Client: The target is 40S ribosomal protein S16 from Lotharella: MNFQTHGREKNSHAISTCTKGRFSLKVNGFSVNQIKPNIIRDKILEPFYILGVDKKIPLKIKIYVKGGGQVSRIYAIRQALSKSLLYYFKKFSDLIYQFQIKYKFLKFDKNLLYNSHKFKEPKKFGGKGARARFQKSYR

The starting minibinder is: SDEEFKKKALPILRRMVKRKIKRRVKKAGGNISEEQLEKAADKIMKIGMKKIEKMEAEEAEAAENQ

Folding the sequences together gives this model.
């Protein structure tokens, strides 16, 4: 089995390529365990923590990410990984379990699967603009 | 709030459920009317939410018993 998913955050783009095999997760050729600091690695691994599944799902996951800054790349990787897990269980679980997974992801953070325009949240720059204008006489 | 989340999430989940029902019926060589589709989706949504509520209750009980 061989499939790809795509994650995006701002200018960062991540592509997750999954093949059947013993569990592994690599980002740009390096094992996820080599990612420091640990808070960054744990952010990437949130989709596994949310599902409560053992990391030994029979998938070899290779993620290639480029563009943007460090933080946006992390969110792009996380989104690509979330979509890979959702796609895996779409093929290998019943519809009720797929419902549960998607519900858990959406409840934790909609950005695991969608960009902000999908949930239509208010942009807060406008609300802070009045205070920033006082700080920066040009506004 | 939890209710505001559900108002936004349930339509998304319902669209997924309906799409998967349609796909399964098409693979089996059948057709499904809109009325049949909505009834099937209602059943799946009800079952799915019952399981989520059970899961959340179990998580709350586990947190209290730690």
């Amino acid at each position: 089995m061989n499939f790809q998913t795509h994650g995006r955050e701002k200018n960062s783009h991540a592509i997750s390529t999954c093949t059947k095999g013993r569990f592994s997760l690599k980002v740009n050729g390096f094992s996820v365990n080599q990612i420091k600091p640990n808070i960054i690695r744990d952010k990437i691994l949130e989709p596994f923590y949310i599902l409560g599944v053992d990391k030994k799902i029979p998938l070899k996951i290779k993620i290639y990410v480029k563009g943007g800054g460090q933080v946006s790349r992390i969110y792009a990787i996380r989104q690509a990984l979330s979509k890979s897990l959702l796609y895996y269980f779409k093929k290998f679980s019943d519809l009720i379990y797929q419902f549960q997974i998607k519900y858990k992801f959406l409840k934790f953070d909609k950005n695991l699967l969608y960009n902000s325009h999908k949930f239509k949240e208010p942009k807060k720059f406008g609300g802070k603009g009045a205070r920033a204008r006082f700080q920066k006489s040009y506004r | 709030s939890d209710e505001e989340f559900k108002k936004k999430a349930l339509p998304i989940l319902r669209r997924m459920v309906k799409r998967k029902i349609k796909r399964r019926v098409k693979k089996a060589g059948g057709n499904i009317s809109e009325e049949q589709l909505e009834k099937a989706a209602d059943k799946i949504m009800k079952i799915g939410m019952k399981k989520i509520e059970k899961m959340e209750a179990e998580e709350a009980e586990a947190a209290e018993n730690q």

Consultant: Every structure and binding effect I describe is computed rather than measured.

Client: How would binding shift if the binder took on L13K+K20Q+K51Y?

Consultant: It would probably weaken sharply. In the starting binder, Leu13 rests against the target's Phe99, Lys102 and Tyr103, Lys20 hydrogen-bonds to its Gln98, and Lys51 lies on its Ile96. The mutant has no reliable modelled pose, so its contacts are unknown. Burying a charge at position 13 is one plausible cost.

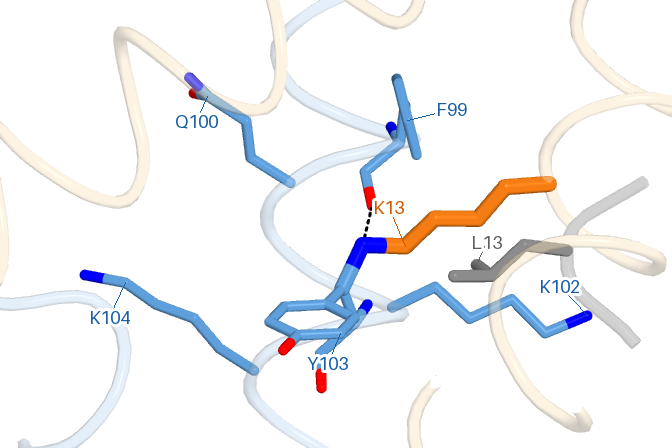
L13K near the target's Phe99, Lys102 and Tyr103, with the old side chain gray, the new one orange and target residues blue. In every panel, a dashed line is a polar contact in that particular model; only those that persist from model to model count as bonds in the text.

Client: Does K6R+K51S+I52V reduce affinity for the target?

Consultant: No, predicted affinity rises, and this mutant becomes the parent sequence. Arg6 hydrogen-bonds to the target's Tyr103, which Lys6 only grazed. Ser51 trades packing on the target's Ile96 for a hydrogen bond to Gln100, while the smaller Val52 still meets Phe99, Gln100 and Tyr103. The binder's Glu59 also gains a salt bridge to the target's Lys104. The added polar pairings may help, though no edit can be credited alone.

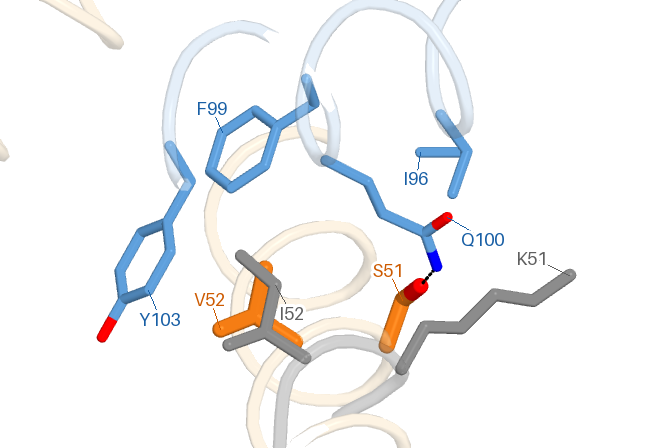
I52V and K51S with the target's Ile96, Phe99, Gln100 and Tyr103.

Client: Does I12L+V17M+R24L gain or lose affinity against the parent sequence?

Consultant: It is predicted to lose a great deal. Ile12 nestles against the target's Leu106 and Tyr114, but Leu12 finds no lasting partner. Met17 reaches the target's Leu95 as well as Phe99, yet the binder's Met16 comes off Phe99, perhaps crowded by its longer neighbour. Position 24 has no stable target contact either way.

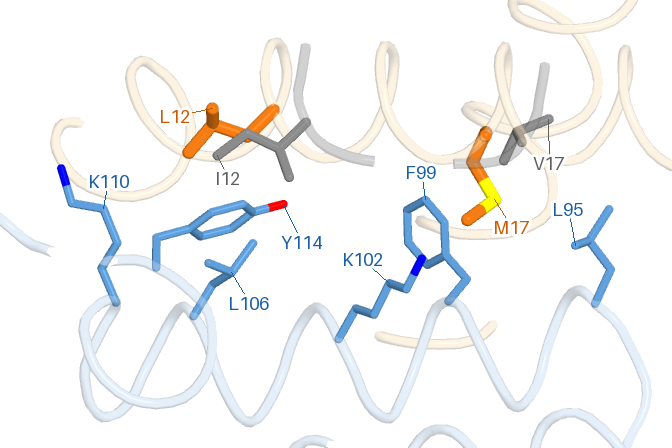
V17M and I12L with the target's Leu95, Phe99, Leu106 and Tyr114.

Client: Before I order R6M+I12V+K20L, does it hurt binding?

Consultant: Yes, predicted binding suffers. Met6 cannot keep the hydrogen bond from Arg6 to the target's Tyr103. Leu20 still lies against the target's Leu95 and Gln98, but without the hydrogen bond Lys20 made. Val12 retains the partners of Ile12, so the lost polar contacts are the more visible suspects.

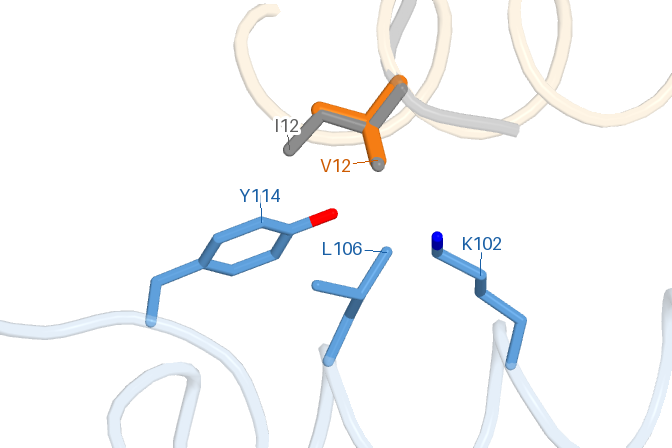
I12V by the target's Leu106 and Tyr114, with the old binder laid onto the new pose.

Client: Does D2F+L13I+M55E make this a better binder?

Consultant: No, a far worse one in the predictions. Phe2 forfeits the salt bridge from Asp2 to the target's Lys107. Glu55 pairs with the target's Lys104, but the binder's Glu59 loses that pairing. Ile13 keeps the partners of Leu13, yet the binder's Met16 and Val17 both leave the target's Phe99. Branching closer to the backbone may disturb that packing.

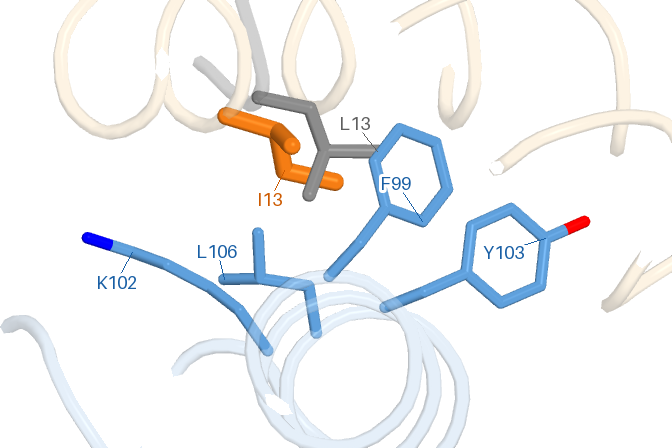
L13I among the target's Phe99, Lys102, Tyr103 and Leu106.

Client: Does D2E+M16E+S51D compromise binding relative to the parent sequence?

Consultant: Yes, severely, by prediction. Glu2 keeps the salt bridge to the target's Lys107, and Glu16 forms new ones with Lys102 and Lys118, but gives up Phe99. Asp51 loses the hydrogen bond to the target's Gln100. The pose shifts, taking the binder's Ile12 off the target's Leu106 and Tyr114. Extra charge pairs seem a poor substitute for hydrophobic packing.

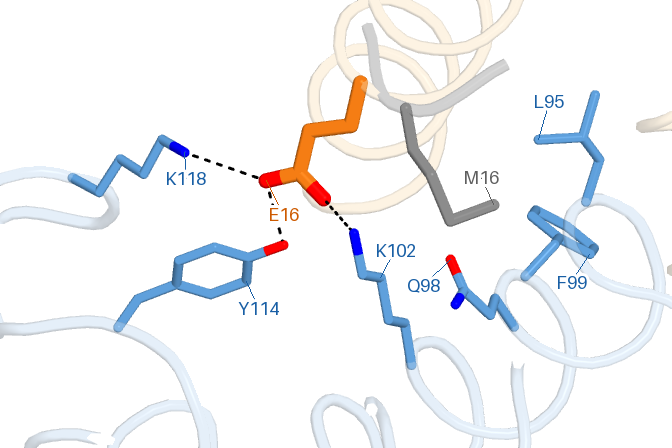
M16E with the target's Phe99, Lys102, Tyr114 and Lys118.

Client: What would D2S+I47N+M49E do to binding?

Consultant: It would likely weaken. Ser2 drops the salt bridge to the target's Lys107. Ile47 covered the target's Ile96, and Met49 its Phe99 and Tyr103, whereas Asn47 and Glu49 only skim that surface. Polar groups probably suit this greasy patch poorly, since they shed water for little return.

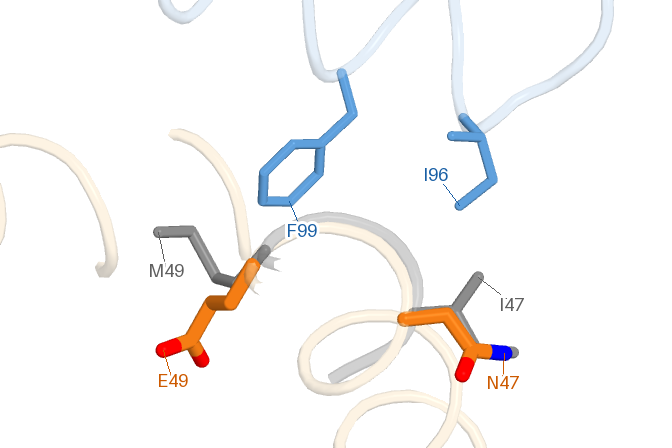
M49E and I47N near the target's Ile96 and Phe99, with the old binder laid onto the new pose.

Client: Does D2K+R6W+E56Y lower affinity?

Consultant: Yes, the computed affinity falls. Lys2 and Trp6 make no lasting target contact. Tyr56 leans on the target's Tyr103 and Lys104, but lacks the salt bridge to Lys107 and hydrogen bond to Tyr103 that Glu56 made. Removing both acids that paired with Lys107 may be costly.

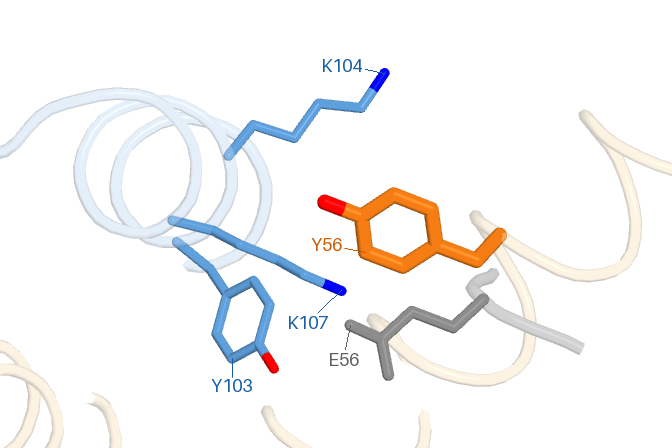
E56Y beside the target's Tyr103, Lys104 and Lys107.

Client: Explain whether M16L+I47Q+M49E gains or loses affinity.

Consultant: It loses heavily in the predictions. Gln47 still lies on the target's Ile96, but Leu16 holds only Lys102, letting go of Phe99, and Glu49 again merely brushes Phe99. Both methionines covered that ring, so exposing it is a likely cause. Leucine is hydrophobic too, but may lack the reach.

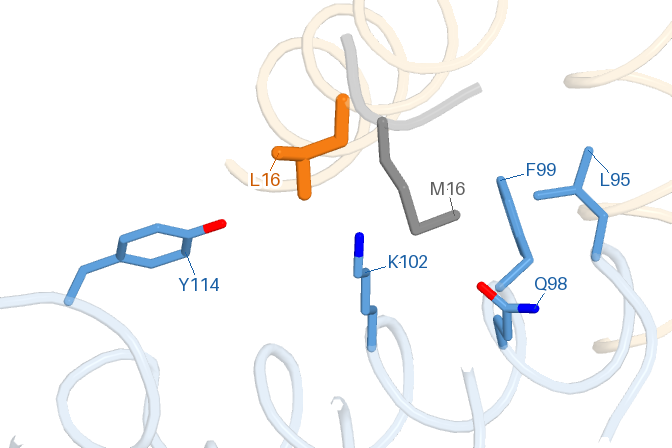
M16L near the target's Phe99 and Lys102.

Client: Before A9S+L13T+V52N goes on the order sheet, does it hurt binding?

Consultant: Yes, binding is expected to suffer badly, and no dependable pose emerges. Ala9 only grazes the target's Leu106, but Leu13 and Val52 meet its Phe99 and Tyr103 from separate binder helices. Making both polar plausibly undermines the core of the interface.

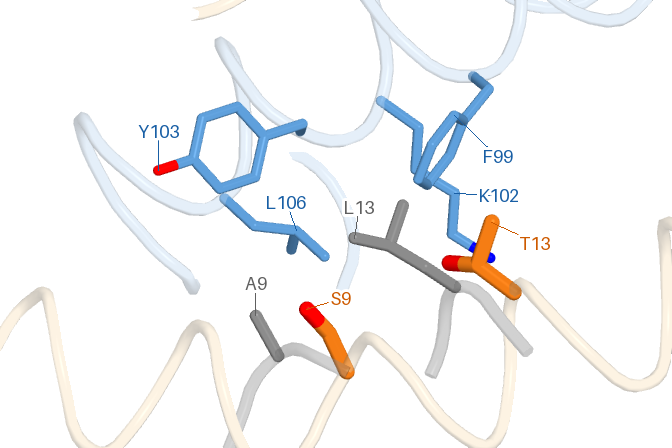
L13T and A9S with the target's Phe99, Tyr103 and Leu106.

Client: Is the binder better with R6Y+V17M+A63E?

Consultant: No, it is predicted to be much worse. Tyr6 loses the hydrogen bond to the target's Tyr103, and position 63 stays clear of the interface. Met17 again adds contact with the target's Leu95 while the binder's Met16 leaves Phe99. That repetition suggests the compact Val17 leaves room for Met16.

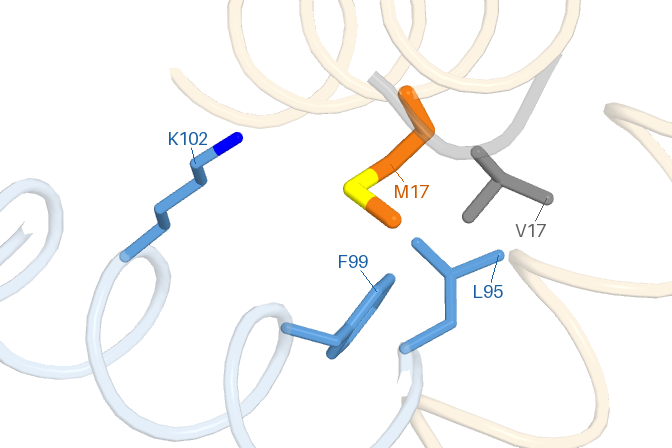
V17M with the target's Leu95, Phe99 and Lys102.

Client: Is binding compromised by M16Q+V17L+M45L?

Consultant: Yes, the modelled loss is large. Leu45 stays on the target's Phe99, as Met45 did, but Gln16 and Leu17 both abandon it. Gln16 instead hydrogen-bonds to the target's Lys102 and Tyr114, while the binder's Ile12 slips off Leu106 and Tyr114. Polar bonds again appear unable to repay lost packing.

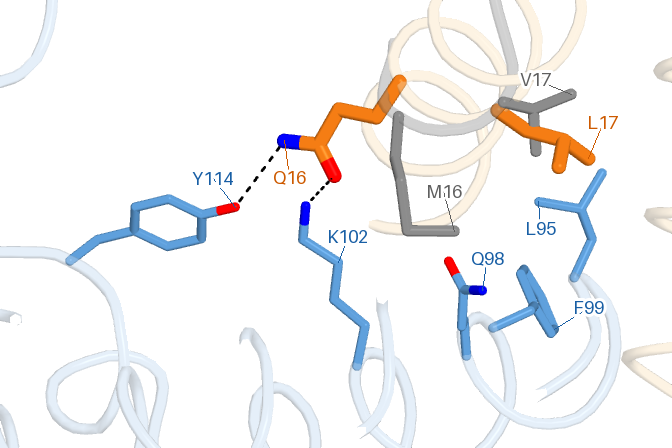
M16Q and V17L with the target's Leu95, Phe99, Lys102 and Tyr114.

Client: How would binding respond to K7R+K20H+I44V?

Consultant: It would probably strengthen, making this mutant the parent sequence. His20 and Val44 both stay on the target's Leu95, and position 7 has no regular partner before or after. The hydrogen bond from Lys20 to the target's Gln98 disappears, so it seems dispensable. The contacts don't explain the gain, though a mostly neutral histidine might sit more comfortably by this lysine-rich surface.

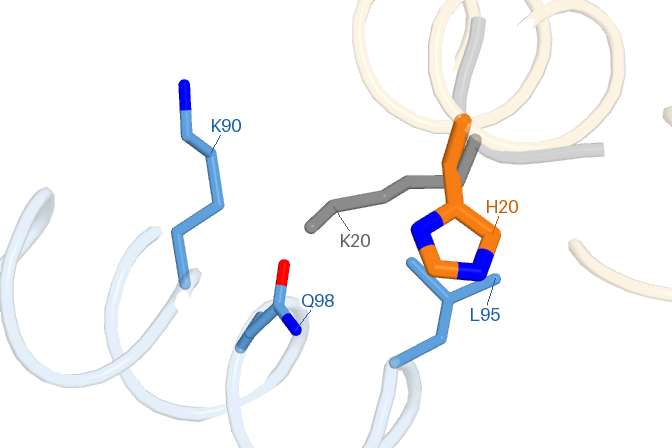
K20H near the target's Lys90, Leu95 and Gln98.

Client: Does D2N+I12P+E61A reduce affinity?

Consultant: Yes, it is predicted to. Asp2 by now only grazes the target's Lys107, Asn2 is similarly peripheral, and position 61 is off the interface. Pro12 keeps the target's Leu106 and Tyr114, though the binder's Val44 loses Leu95. Proline can strain a helix, but these contacts don't identify a cause.

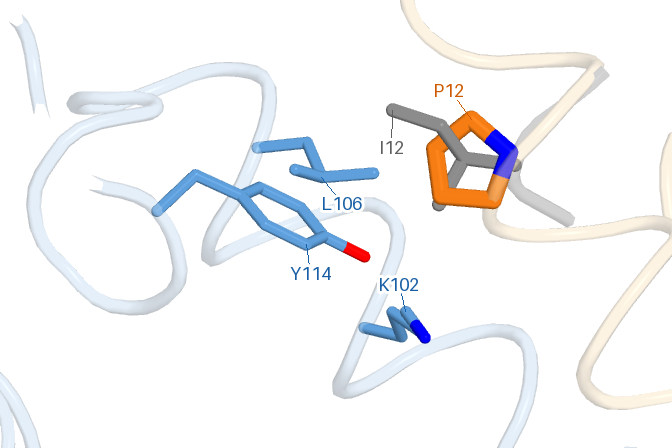
I12P by the target's Lys102, Leu106 and Tyr114.

Client: Does F5A+I12P+E56D gain or lose affinity?

Consultant: Neither; predicted affinity is roughly conserved, and the parent sequence stays. Ala5 gives up the packing of Phe5 on the target's Tyr103 and Leu106, but the binder's Ala9 now meets both, perhaps compensating. Asp56 preserves the salt bridge to the target's Lys107 and hydrogen-bonds to Tyr103. Pro12 again keeps its partners, so proline can be tolerated there.

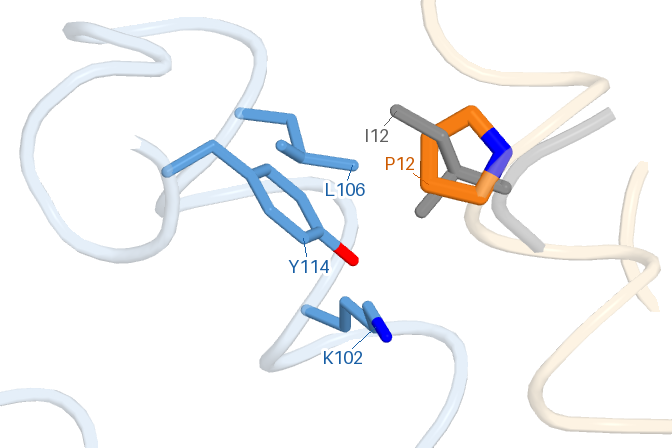
I12P with the target's Leu106 and Tyr114.

Client: Before I order D2N+I47K+A60E, would binding suffer?

Consultant: No, it is essentially neutral in the predictions, and I keep the parent sequence. Positions 2 and 60 have little or no target contact either way. Lys47 lies on the target's Ile96 as Ile47 did, presumably through the hydrocarbon stretch of its side chain.

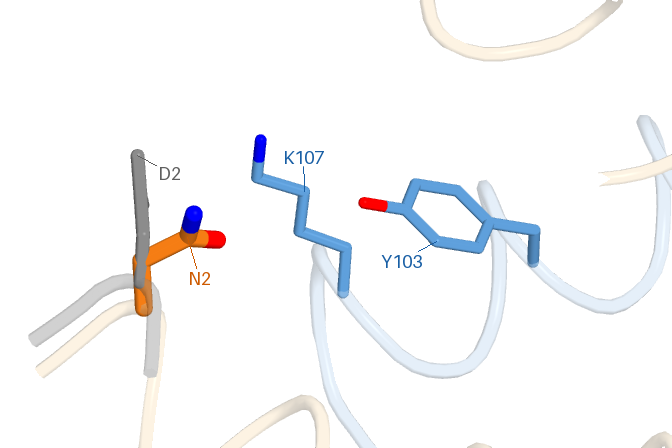
D2N near the target's Tyr103 and Lys107.

Client: Does F5H+M55A+E56L improve the binder?

Consultant: No, it is computed to be far worse. His5 loses the hold of Phe5 on the target's Tyr103, Leu106 and Lys107. Ala55 is too short to cover the target's Gln100 and Lys104 as Met55 did, and Leu56 cannot form a salt bridge with Lys107. Since an earlier mutant tolerated losing Phe5, the other edits may matter considerably.

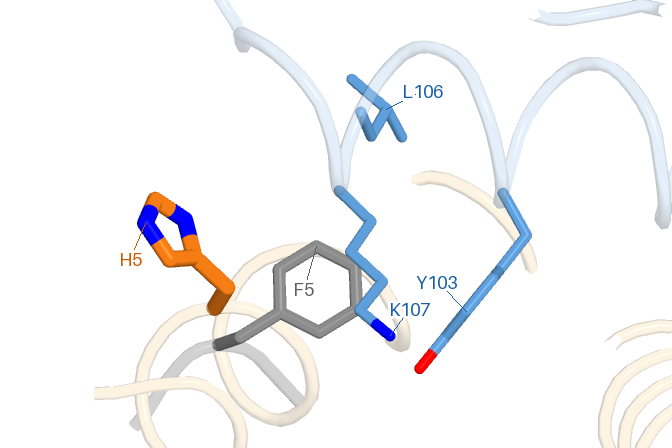
F5H with the target's Tyr103, Leu106 and Lys107.

Client: Does I12L+H20A+G48F compromise binding?

Consultant: Yes, greatly, by prediction, leaving no credible pose. In the parent sequence, Ile12 meets the target's Leu106 and Tyr114, His20 meets Leu95, and Gly48 lies just beside Ile96 and Phe99. A phenyl ring may not fit that gap, though I12L also featured in an earlier large loss.

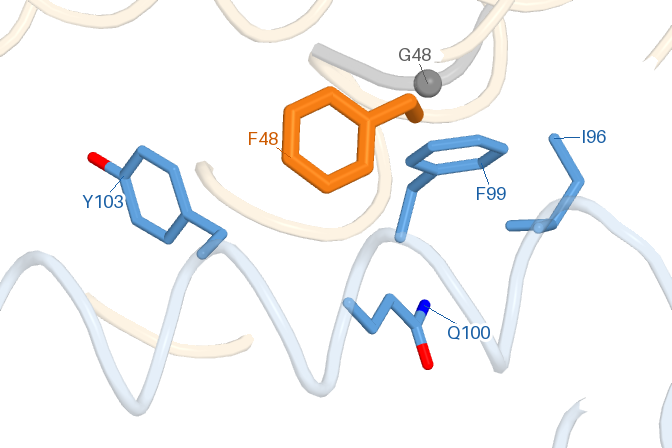
G48F with the target's Ile96, Phe99, Gln100 and Tyr103.

Client: Which design is best overall, and what does this target want?

Consultant: The best carries K6R+K51S+I52V and K7R+K20H+I44V, and is predicted to bind far better than the start: SDEEFRRKALPILRRMVKRHIKRRVKKAGGNISEEQLEKAADKVMKIGMKSVEKMEAEEAEAAENQ

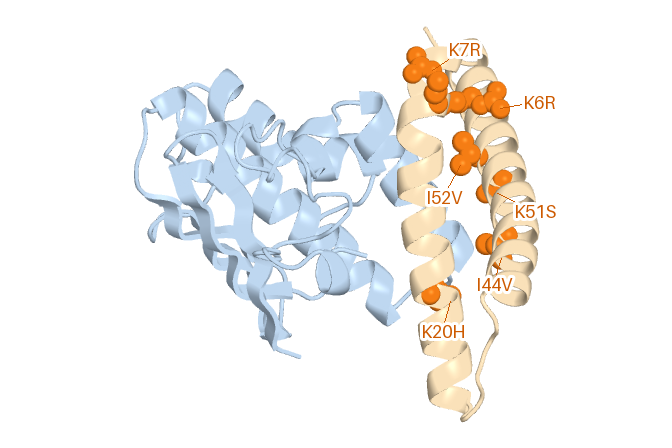
The whole final complex, with the target pale blue, the binder pale orange and side chains that differ from the start as orange spheres.

Consultant: The predictions favor hydrophobic cover of the target's Phe99 and Tyr103, supplied by the binder's Leu13, Met16, Val17, Met45, Met49 and Val52. Around that core, the binder's Ile12 meets the target's Leu106 and Tyr114, while His20 and Val44 meet Leu95. At the rim, they favor acids at binder positions 56 and 59, facing the target's Lys107 and Lys104. Binder positions 2, 5 and 47 appear more forgiving.

Because edits came in groups, each preference is an inference. The predictions argue against polar residues at binder positions 13, 16, 49 and 52, leucine at 12, extra bulk at 17 or 48, and above all trading packing on the target's Phe99 for polar contacts.